# A nanobody against a response regulator receiver protein

One glutamate gives this target site much of its character. It sits on an exposed helix, with a leucine next to it and an aspartate one turn further along, so a binder meets grease and negative charge side by side. The target is a response regulator receiver protein from Rubinisphaera, of a family that relays signals in bacteria. The binder is a nanobody, which reaches its target mainly through three loops.

No effect on binding described here was measured: each comes from a computed judgement of the interface, and the structures are computed too. Whether any of these designs really binds is unknown.

Target sequence: MARILIVDDEPIYRRCLEHALSRHGYEVDLADAPASAVESVLRSNPDLMICDWCLGAGVTGLDVRNALADVSLKSIAITGMTDLSLLEQASDAFDSLLFKPFTIEQLLKLVDSMLAEGSNKIADNVIVESTGTTE

Starting nanobody: QVQLVETGGGSVQAGDSLTLSCAASERTLSRYDLGWYRQVPGKEREPVAALSKINGRTNYADSVEGRFTISRDNAKNTMYLRMSSLKPEDTAVYYCAAILPVVGRPRYIYWGQGTQVTVSS

Numbering simply counts along each chain shown, not by an antibody scheme. The glutamate is E88, its neighbours L87 and D92. Beside that helix runs a strand, S96 to F99, and beyond it lie M114 and E117. In the starting model, the binder's first loop places R27 and R31 by E88 and D92. Its second loop places K53 at D95 and I54 on M114. The third loop runs along the strand, with V103 pairing backbone to backbone with L97 and F99.

## S to A at position 52, with Y to V at position 108

What S to A at position 52 and Y to V at position 108 are predicted to produce, where the target is concerned, is weaker binding. S52, in the second loop, had no steady contact to lose. Y108, in the third loop, had lain across L84 and L87. The model could not place this candidate reliably, so its new contacts cannot be read. Valine's smaller side chain probably covers the two leucines less well. The starting design remained the reference.

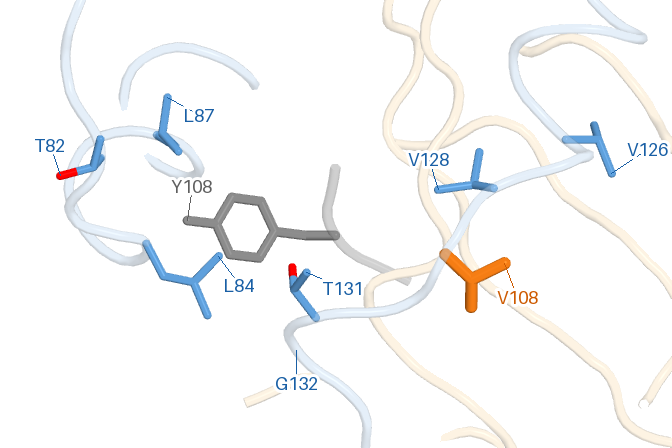
Y to V at position 108, with the old side chain in gray, the new one in orange and target residues including T82, L84 and L87 in blue. Each close-up shows one of several predicted models, with close polar atoms joined by dashes; the text follows the consensus of the predictions, so the two can differ.

## K to N at position 53, with Y to T at position 108

My guess, from the modelling, is that K to N at position 53 and Y to T at position 108 leave binding unchanged. In the second loop, the lysine side chain had hydrogen-bonded to the backbone of D95 and packed against that residue; asparagine kept the hydrogen bond but not the packing. At 108, threonine only grazed L84. The binder also resettled: R31 lost its salt bridge with D92 but hydrogen-bonded to that residue's backbone and packed on S91, while R27 hydrogen-bonded to the backbone of E88. These gains may have offset the losses. The candidate was not carried forward.

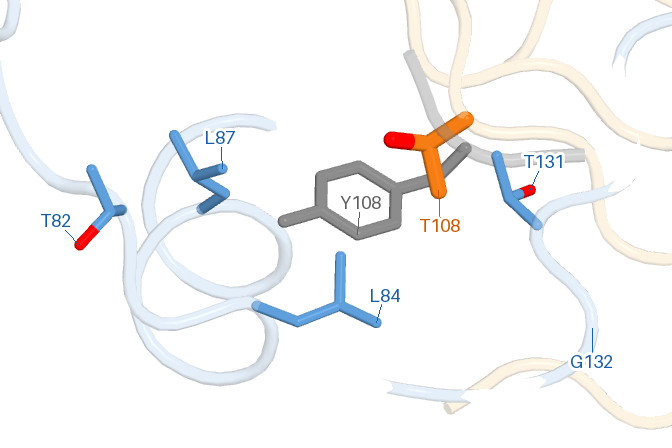
Y to T at position 108, shown with target residues including T82, L84 and L87.

## V to I at position 102, with Y to F at position 108

Now, when it comes to V to I at position 102 and Y to F at position 108, predicted binding to the target stays where it was. V102, in the third loop, had packed on L97 and F99; isoleucine packed on L87 and L97 instead. Phenylalanine at 108 still covered L84 and L87. Both replacements keep a greasy side chain against a greasy surface, which probably explains the small effect. In the shifted pose, K53 no longer packed on D95, and P101 lost its backbone hydrogen bond to S96. The starting design still stood as the best.

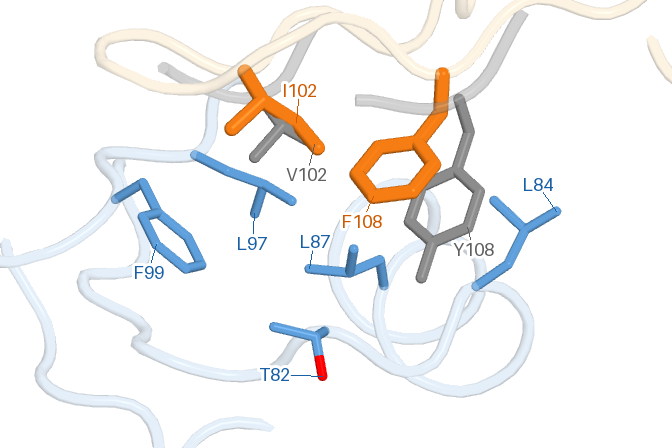
V to I at position 102 and Y to F at position 108, shown with target residues L84, L87, L97 and F99 among others.

## P to T at position 101, with I to T at position 109

For the variant with P to T at position 101 and I to T at position 109, the predicted binding affinity improves. The contacts don't say why. In the third loop, P101 had made backbone hydrogen bonds with S96 and L97, whereas T101 had only a light touch on L97. I109 had packed on S130, near the end of the target chain; T109 lightly touched G132 through E135. The one listed gain was V102 reaching L87 as the pose shifted. The two replacements came together, so neither can claim the improvement. This candidate became the best design so far, and both threonines were carried forward.

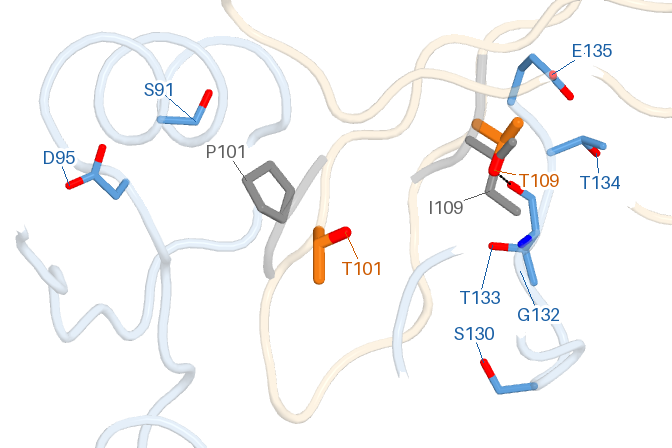
P to T at position 101 and I to T at position 109, shown with target residues including D95, S130 and T133.

## G to L at position 104, with R to T at position 107

What G to L at position 104 and R to T at position 107 are predicted to produce, where the target is concerned, is weaker binding. Both positions are in the third loop. G104 had barely met F99 and Q106, and leucine packed on L98, F102 and Q106. R107's side chain had hydrogen-bonded to the backbone of N125, and threonine made no steady contact. The shorter side chain's failure to replace that bond may have mattered more than the extra greasy contact, though the pair cannot be separated. R31 also gained a backbone hydrogen bond to S91. The double-threonine design stayed in place.

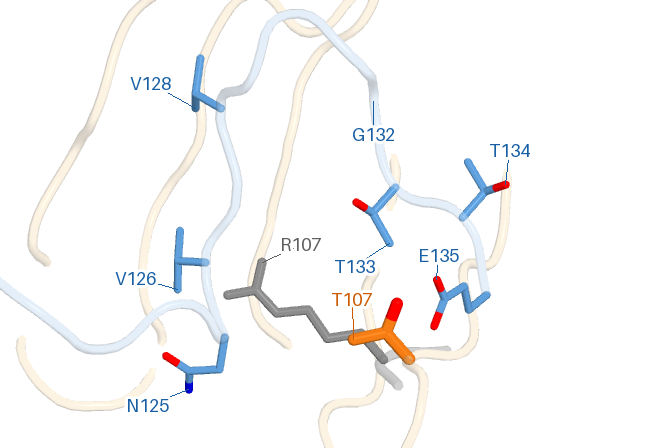
R to T at position 107, shown with target residues including N125, V126 and V128.

## R to E at position 57, with L to G at position 100

My guess, going by the model, is that R to E at position 57 and L to G at position 100 weaken binding greatly. R57, in the second loop, had packed on G118 and S119, while L100, in the third, had covered L87 and E88. No dependable pose emerged for the candidate. Glycine has no side chain with which to cover L87, a likely part of the loss, but the reversed charge at 57 may also have contributed. Neither replacement was kept.

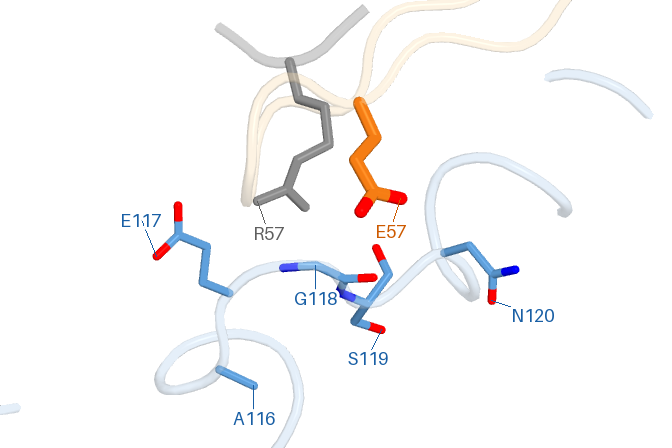
R to E at position 57, shown with target residues E117, G118 and S119 among others.

## K to R at position 53, with V to D at position 102

Now, when it comes to K to R at position 53 and V to D at position 102, predicted binding to the target gets much worse. In the best design so far, K53's side chain hydrogen-bonded to the backbone of S91, and V102 packed among L87, L97 and F99. The replacements left no pose that could be trusted. A charged aspartate is poorly suited to that greasy patch, so it is the likelier source of trouble, although the lysine-to-arginine change was not tested alone. The best design so far was unchanged.

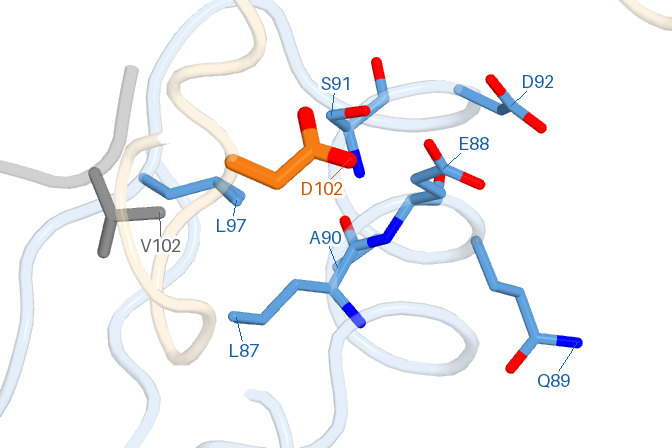
V to D at position 102, shown with target residues including L87, E88 and L97.

## L to K at position 100, with T to D at position 101

For the variant with L to K at position 100 and T to D at position 101, the predicted binding affinity declines sharply. L100 had packed on L87 and E88; its neighbour T101 had only brushed L97. Again the model settled on no reliable arrangement. Lysine could in principle attract E88, but its charge is a poor match for L87, which may be why the swap did not pay. The aspartate beside it leaves the cause shared. L100 and T101 both stayed.

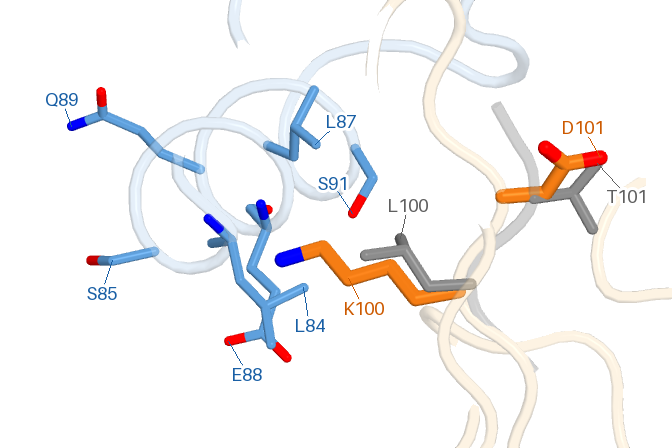
L to K at position 100 and T to D at position 101, shown with target residues including L84, L87 and E88.

## N to I at position 59, with T to K at position 109

What N to I at position 59 and T to K at position 109 are predicted to produce, where the target is concerned, is weaker binding. N59, in the second loop, had packed on I122, and isoleucine moved to I127. At 109, threonine's light contacts with G132 through E135 gave way to equally light ones with S130 and T134. Y108 even gained packing on E135. Nothing in these contacts accounts for the decline. The double-threonine design was kept.

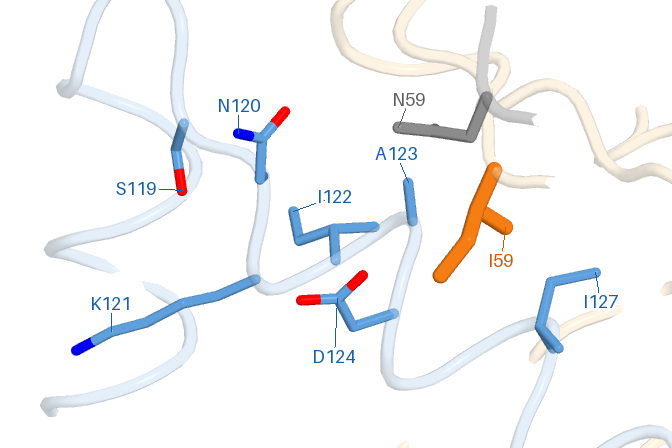
N to I at position 59, shown with target residues including I122 and I127.

## R to F at position 31, with Y to V at position 108

My guess, on the computed evidence, is that R to F at position 31 and Y to V at position 108 weaken binding greatly. R31, in the first loop, had packed on D92 and formed a salt bridge with it, while Y108 had covered L84 and L87. The candidate's own pose was too uncertain to interpret. Phenylalanine carries no charge to pair with D92, a probable cost. The valine at 108 had also accompanied a weaker prediction earlier, so the blame may be shared. Neither replacement went forward.

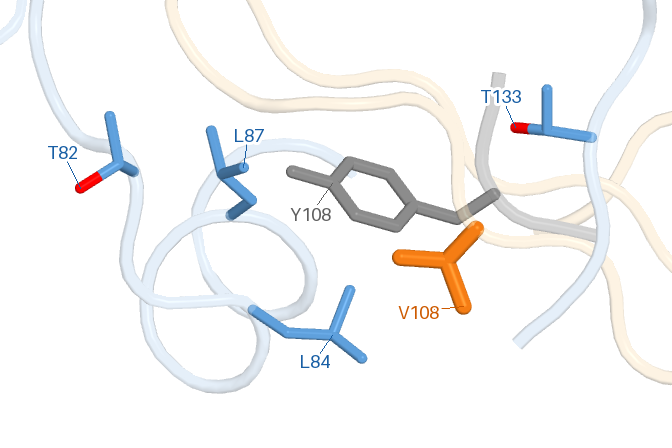
Y to V at position 108, shown with target residues T82, L84, L87 and T133.

## I to R at position 54, with R to Y at position 105

Now, when it comes to I to R at position 54 and R to Y at position 105, predicted binding to the target gets better. In the second loop, I54 had packed on D95. Arginine instead packed on M114, hydrogen-bonded to S113 and formed a salt bridge with E117. In the third loop, R105 had packed on F99, and tyrosine covered both F99 and T82. The new positive charge facing E117 is a plausible source of the gain, but the tyrosine arrived with it. The pose shifted too: R31 and Y32 now packed on E88, R31 gained a backbone hydrogen bond to S91, and R27 lost its salt bridge with D92. This candidate became the best design so far, carrying R54 and Y105 alongside the two threonines.

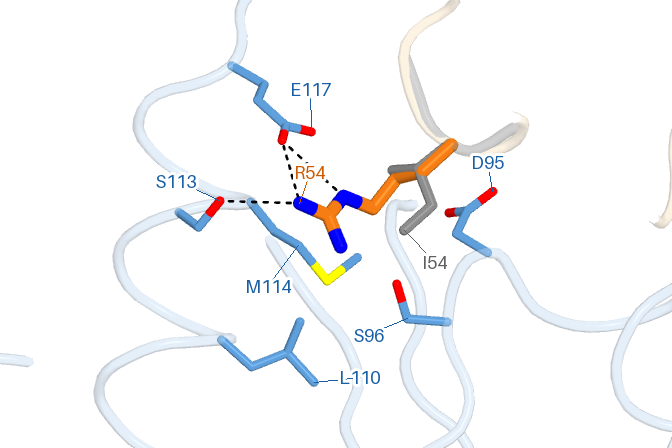
I to R at position 54, shown with target residues including S113, M114 and E117.

## R to V at position 54, with Y to R at position 105

For the variant with R to V at position 54 and Y to R at position 105, the predicted binding affinity declines. V54 still packed on M114 but lost the hydrogen bond to S113 and the salt bridge with E117, as an uncharged side chain would. R105 covered F99 but no longer T82. R27 regained its salt bridge with D92, and K53 gained a hydrogen bond to S91 and packing on D95. Against that, R31 and Y32 came away from E88, and K53 stopped packing on S91. R54 and Y105 were retained.

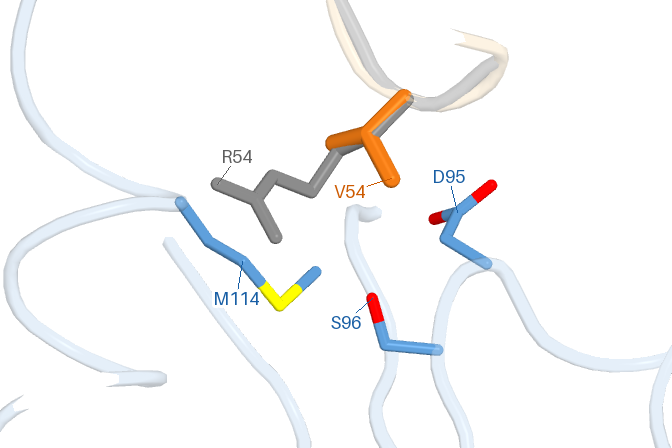
R to V at position 54, shown with target residues D95, S96 and M114.

## Y to H at position 32, with Y to F at position 108

What Y to H at position 32 and Y to F at position 108 are predicted to produce, where the target is concerned, is much weaker binding. Y32, in the first loop, had packed on E88 and hydrogen-bonded to it. Y108 now packed on L84, and its side chain hydrogen-bonded to the backbone of T82. The new contacts could not be resolved. Phenylalanine lacks the hydroxyl needed for the T82 bond, but the same swap at 108 had earlier come with no predicted change, in a design without that bond. Histidine at 32 is therefore at least as strong a suspect. The best design so far kept both tyrosines.

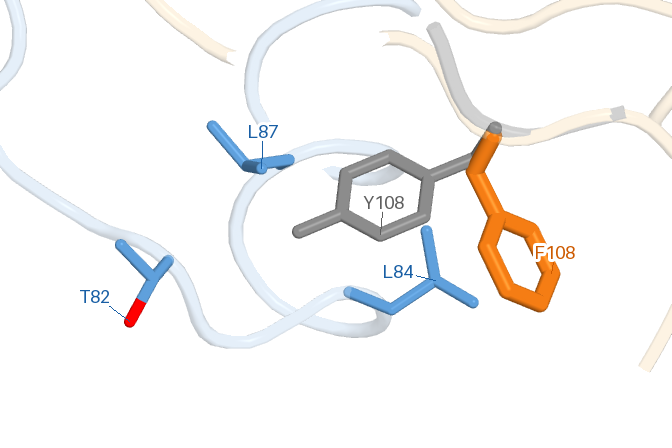
Y to F at position 108, shown with target residues T82, L84 and L87.

## L to R at position 51, with N to V at position 55

My guess, from the computed interface, is that L to R at position 51 and N to V at position 55 weaken binding. Both lie in the second loop. Position 51 had no steady contact before or after. N55 had packed on E117 and hydrogen-bonded to it; valine packed there but, with no polar group, lost the bond. That is a reasonable explanation, though the pose also moved. R27 exchanged its packing and salt bridge at E88 for a salt bridge with D92, and K53 lost its packing on S91. L51 and N55 stayed.

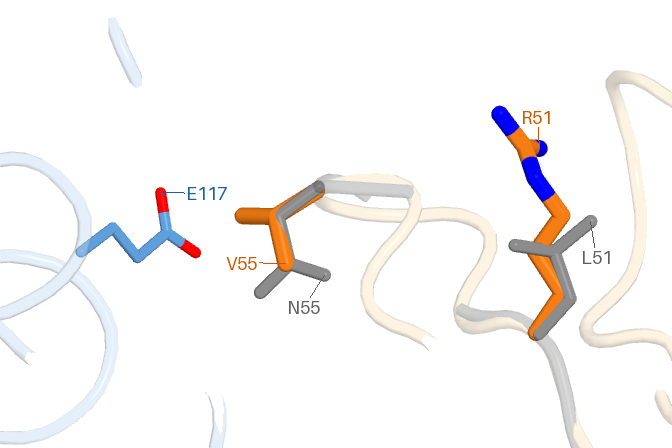
L to R at position 51 and N to V at position 55, shown with target residue E117.

## Y to R at position 32, with N to D at position 55

Now, when it comes to Y to R at position 32 and N to D at position 55, predicted binding to the target gets worse. R32 made a salt bridge with D92 and a hydrogen bond to S91, but gave up Y32's contacts with E88. D55 lost all steady contact, probably because its negative charge is repelled by E117. R27 and R31 also left E88, despite smaller gains elsewhere: R31 hydrogen-bonded to the backbone of D92, L100 packed on S91 and Y110 on E88. The reference design did not change.

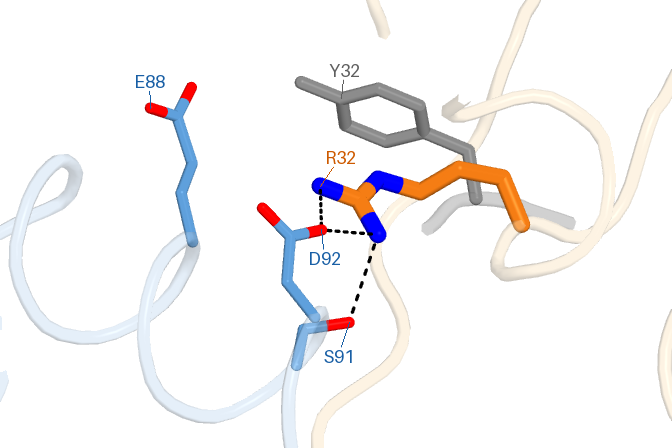
Y to R at position 32, shown with target residues E88, S91 and D92.

## Y to L at position 32, with Y to H at position 110

For the variant with Y to L at position 32 and Y to H at position 110, the predicted binding affinity declines sharply. Both tyrosines, one in the first loop and one in the third, had hydrogen-bonded to E88, and Y32 had packed on it as well. No credible pose was found for the replacements. Leucine cannot form a side-chain hydrogen bond with E88, a likely part of the loss; histidine's share is unknown. Both tyrosines remained.

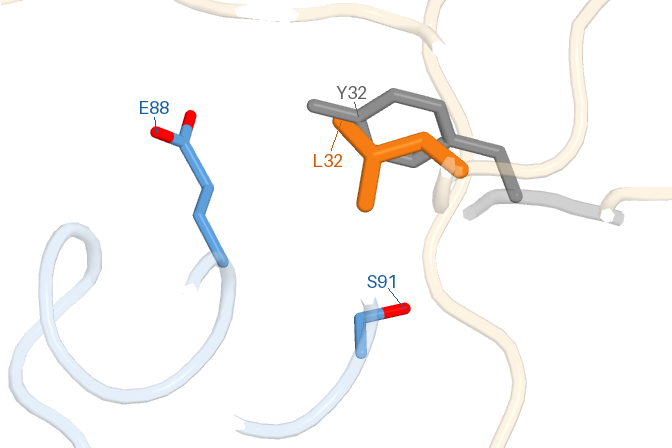
Y to L at position 32, shown with target residues E88 and S91.

## S to N at position 52, with R to I at position 54

What S to N at position 52 and R to I at position 54 are predicted to produce, where the target is concerned, is weaker binding. N52 made only faint contact with K121 and A123. I54 lightly touched S96 and M114, losing R54's salt bridge with E117 and its hydrogen bond to S113. Isoleucine's lack of charge is the likeliest reason. In the shifted pose, R31 and Y32 left E88, and R31 lost its backbone bond to S91. R27's salt bridge with D92 and R31's hydrogen bond to the backbone of D92 did not make up the difference. R54 was kept.

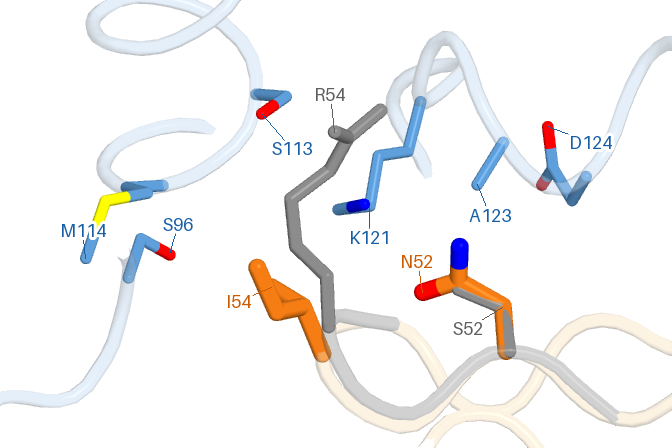
S to N at position 52 and R to I at position 54, shown with target residues including S113, M114 and K121.

## R to K at position 27, with R to N at position 31

My guess, based on the model, is that R to K at position 27 and R to N at position 31 weaken binding greatly. K27 preserved the salt bridge with E88 but not the packing. N31 still packed on D92 and hydrogen-bonded to it, but lost the salt bridge, the packing on E88 and the backbone bond to S91. Asparagine's missing charge is the more obvious cost. N55 also lost its contacts with E117, while K53 exchanged packing on S91 for a hydrogen bond. The best design so far kept both arginines.

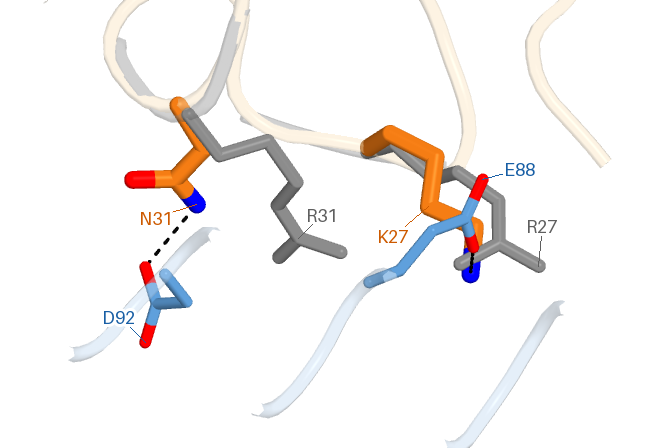
R to K at position 27 and R to N at position 31, shown with target residues E88 and D92.

## The overall best design

The overall best is the candidate that brought in R54 and Y105 on top of T101 and T109. Its predicted binding is far stronger than the starting design's, and the model is moderately confident in its interface.

Final nanobody: QVQLVETGGGSVQAGDSLTLSCAASERTLSRYDLGWYRQVPGKEREPVAALSKRNGRTNYADSVEGRFTISRDNAKNTMYLRMSSLKPEDTAVYYCAAILTVVGYPRYTYWGQGTQVTVSS

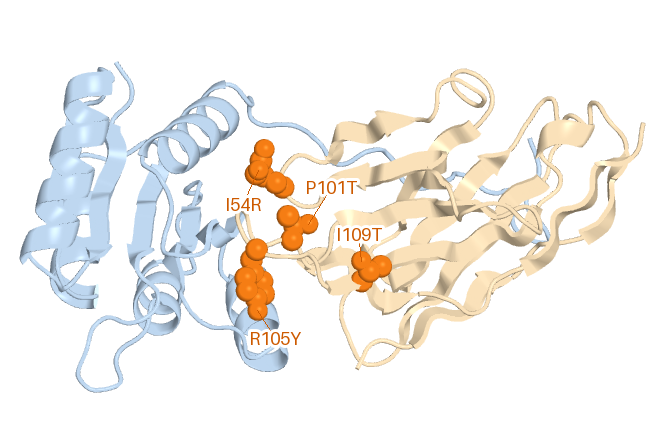
The whole final complex, with the target in pale blue, the binder in pale orange and the side chains that differ from the start as orange spheres.

## What this target wants from a binder

The predictions favor positive and hydrogen-bonding side chains around the target's acids. At binder position 31, arginine suits D92 and E88; both uncharged replacements came with large predicted losses, though each had a partner. R27 also faces E88, but lysine there was never tested alone. Tyrosine is favored at 32, where histidine, arginine and leucine all appeared in weaker candidates. At 54, arginine reaches E117 and S113, and neither valine nor isoleucine matched it. Asparagine at 55 suits E117 better than valine or aspartate did, again with partners present.

Against L87, L97 and F99, the predictions favor grease: leucine at 100, and valine at 102, where isoleucine was tolerated. V103 completes this surface, packing on L98 and L110, but was never varied. Y105 covers T82 and F99, though its own contribution was not isolated. Position 108 is less clear: threonine and phenylalanine each appeared in a candidate with no predicted change, yet valine, and later phenylalanine, appeared in weaker ones. K53 is similarly unsettled, since asparagine was tolerated in the starting design.

The clearest thing to avoid is added negative charge. Acids at 55, 57, 101 and 102 all accompanied weaker predictions, as might be expected beside E88, D92, D95 and E117. Every one came with a second replacement, so this is a consistent pattern, not proof for any single position.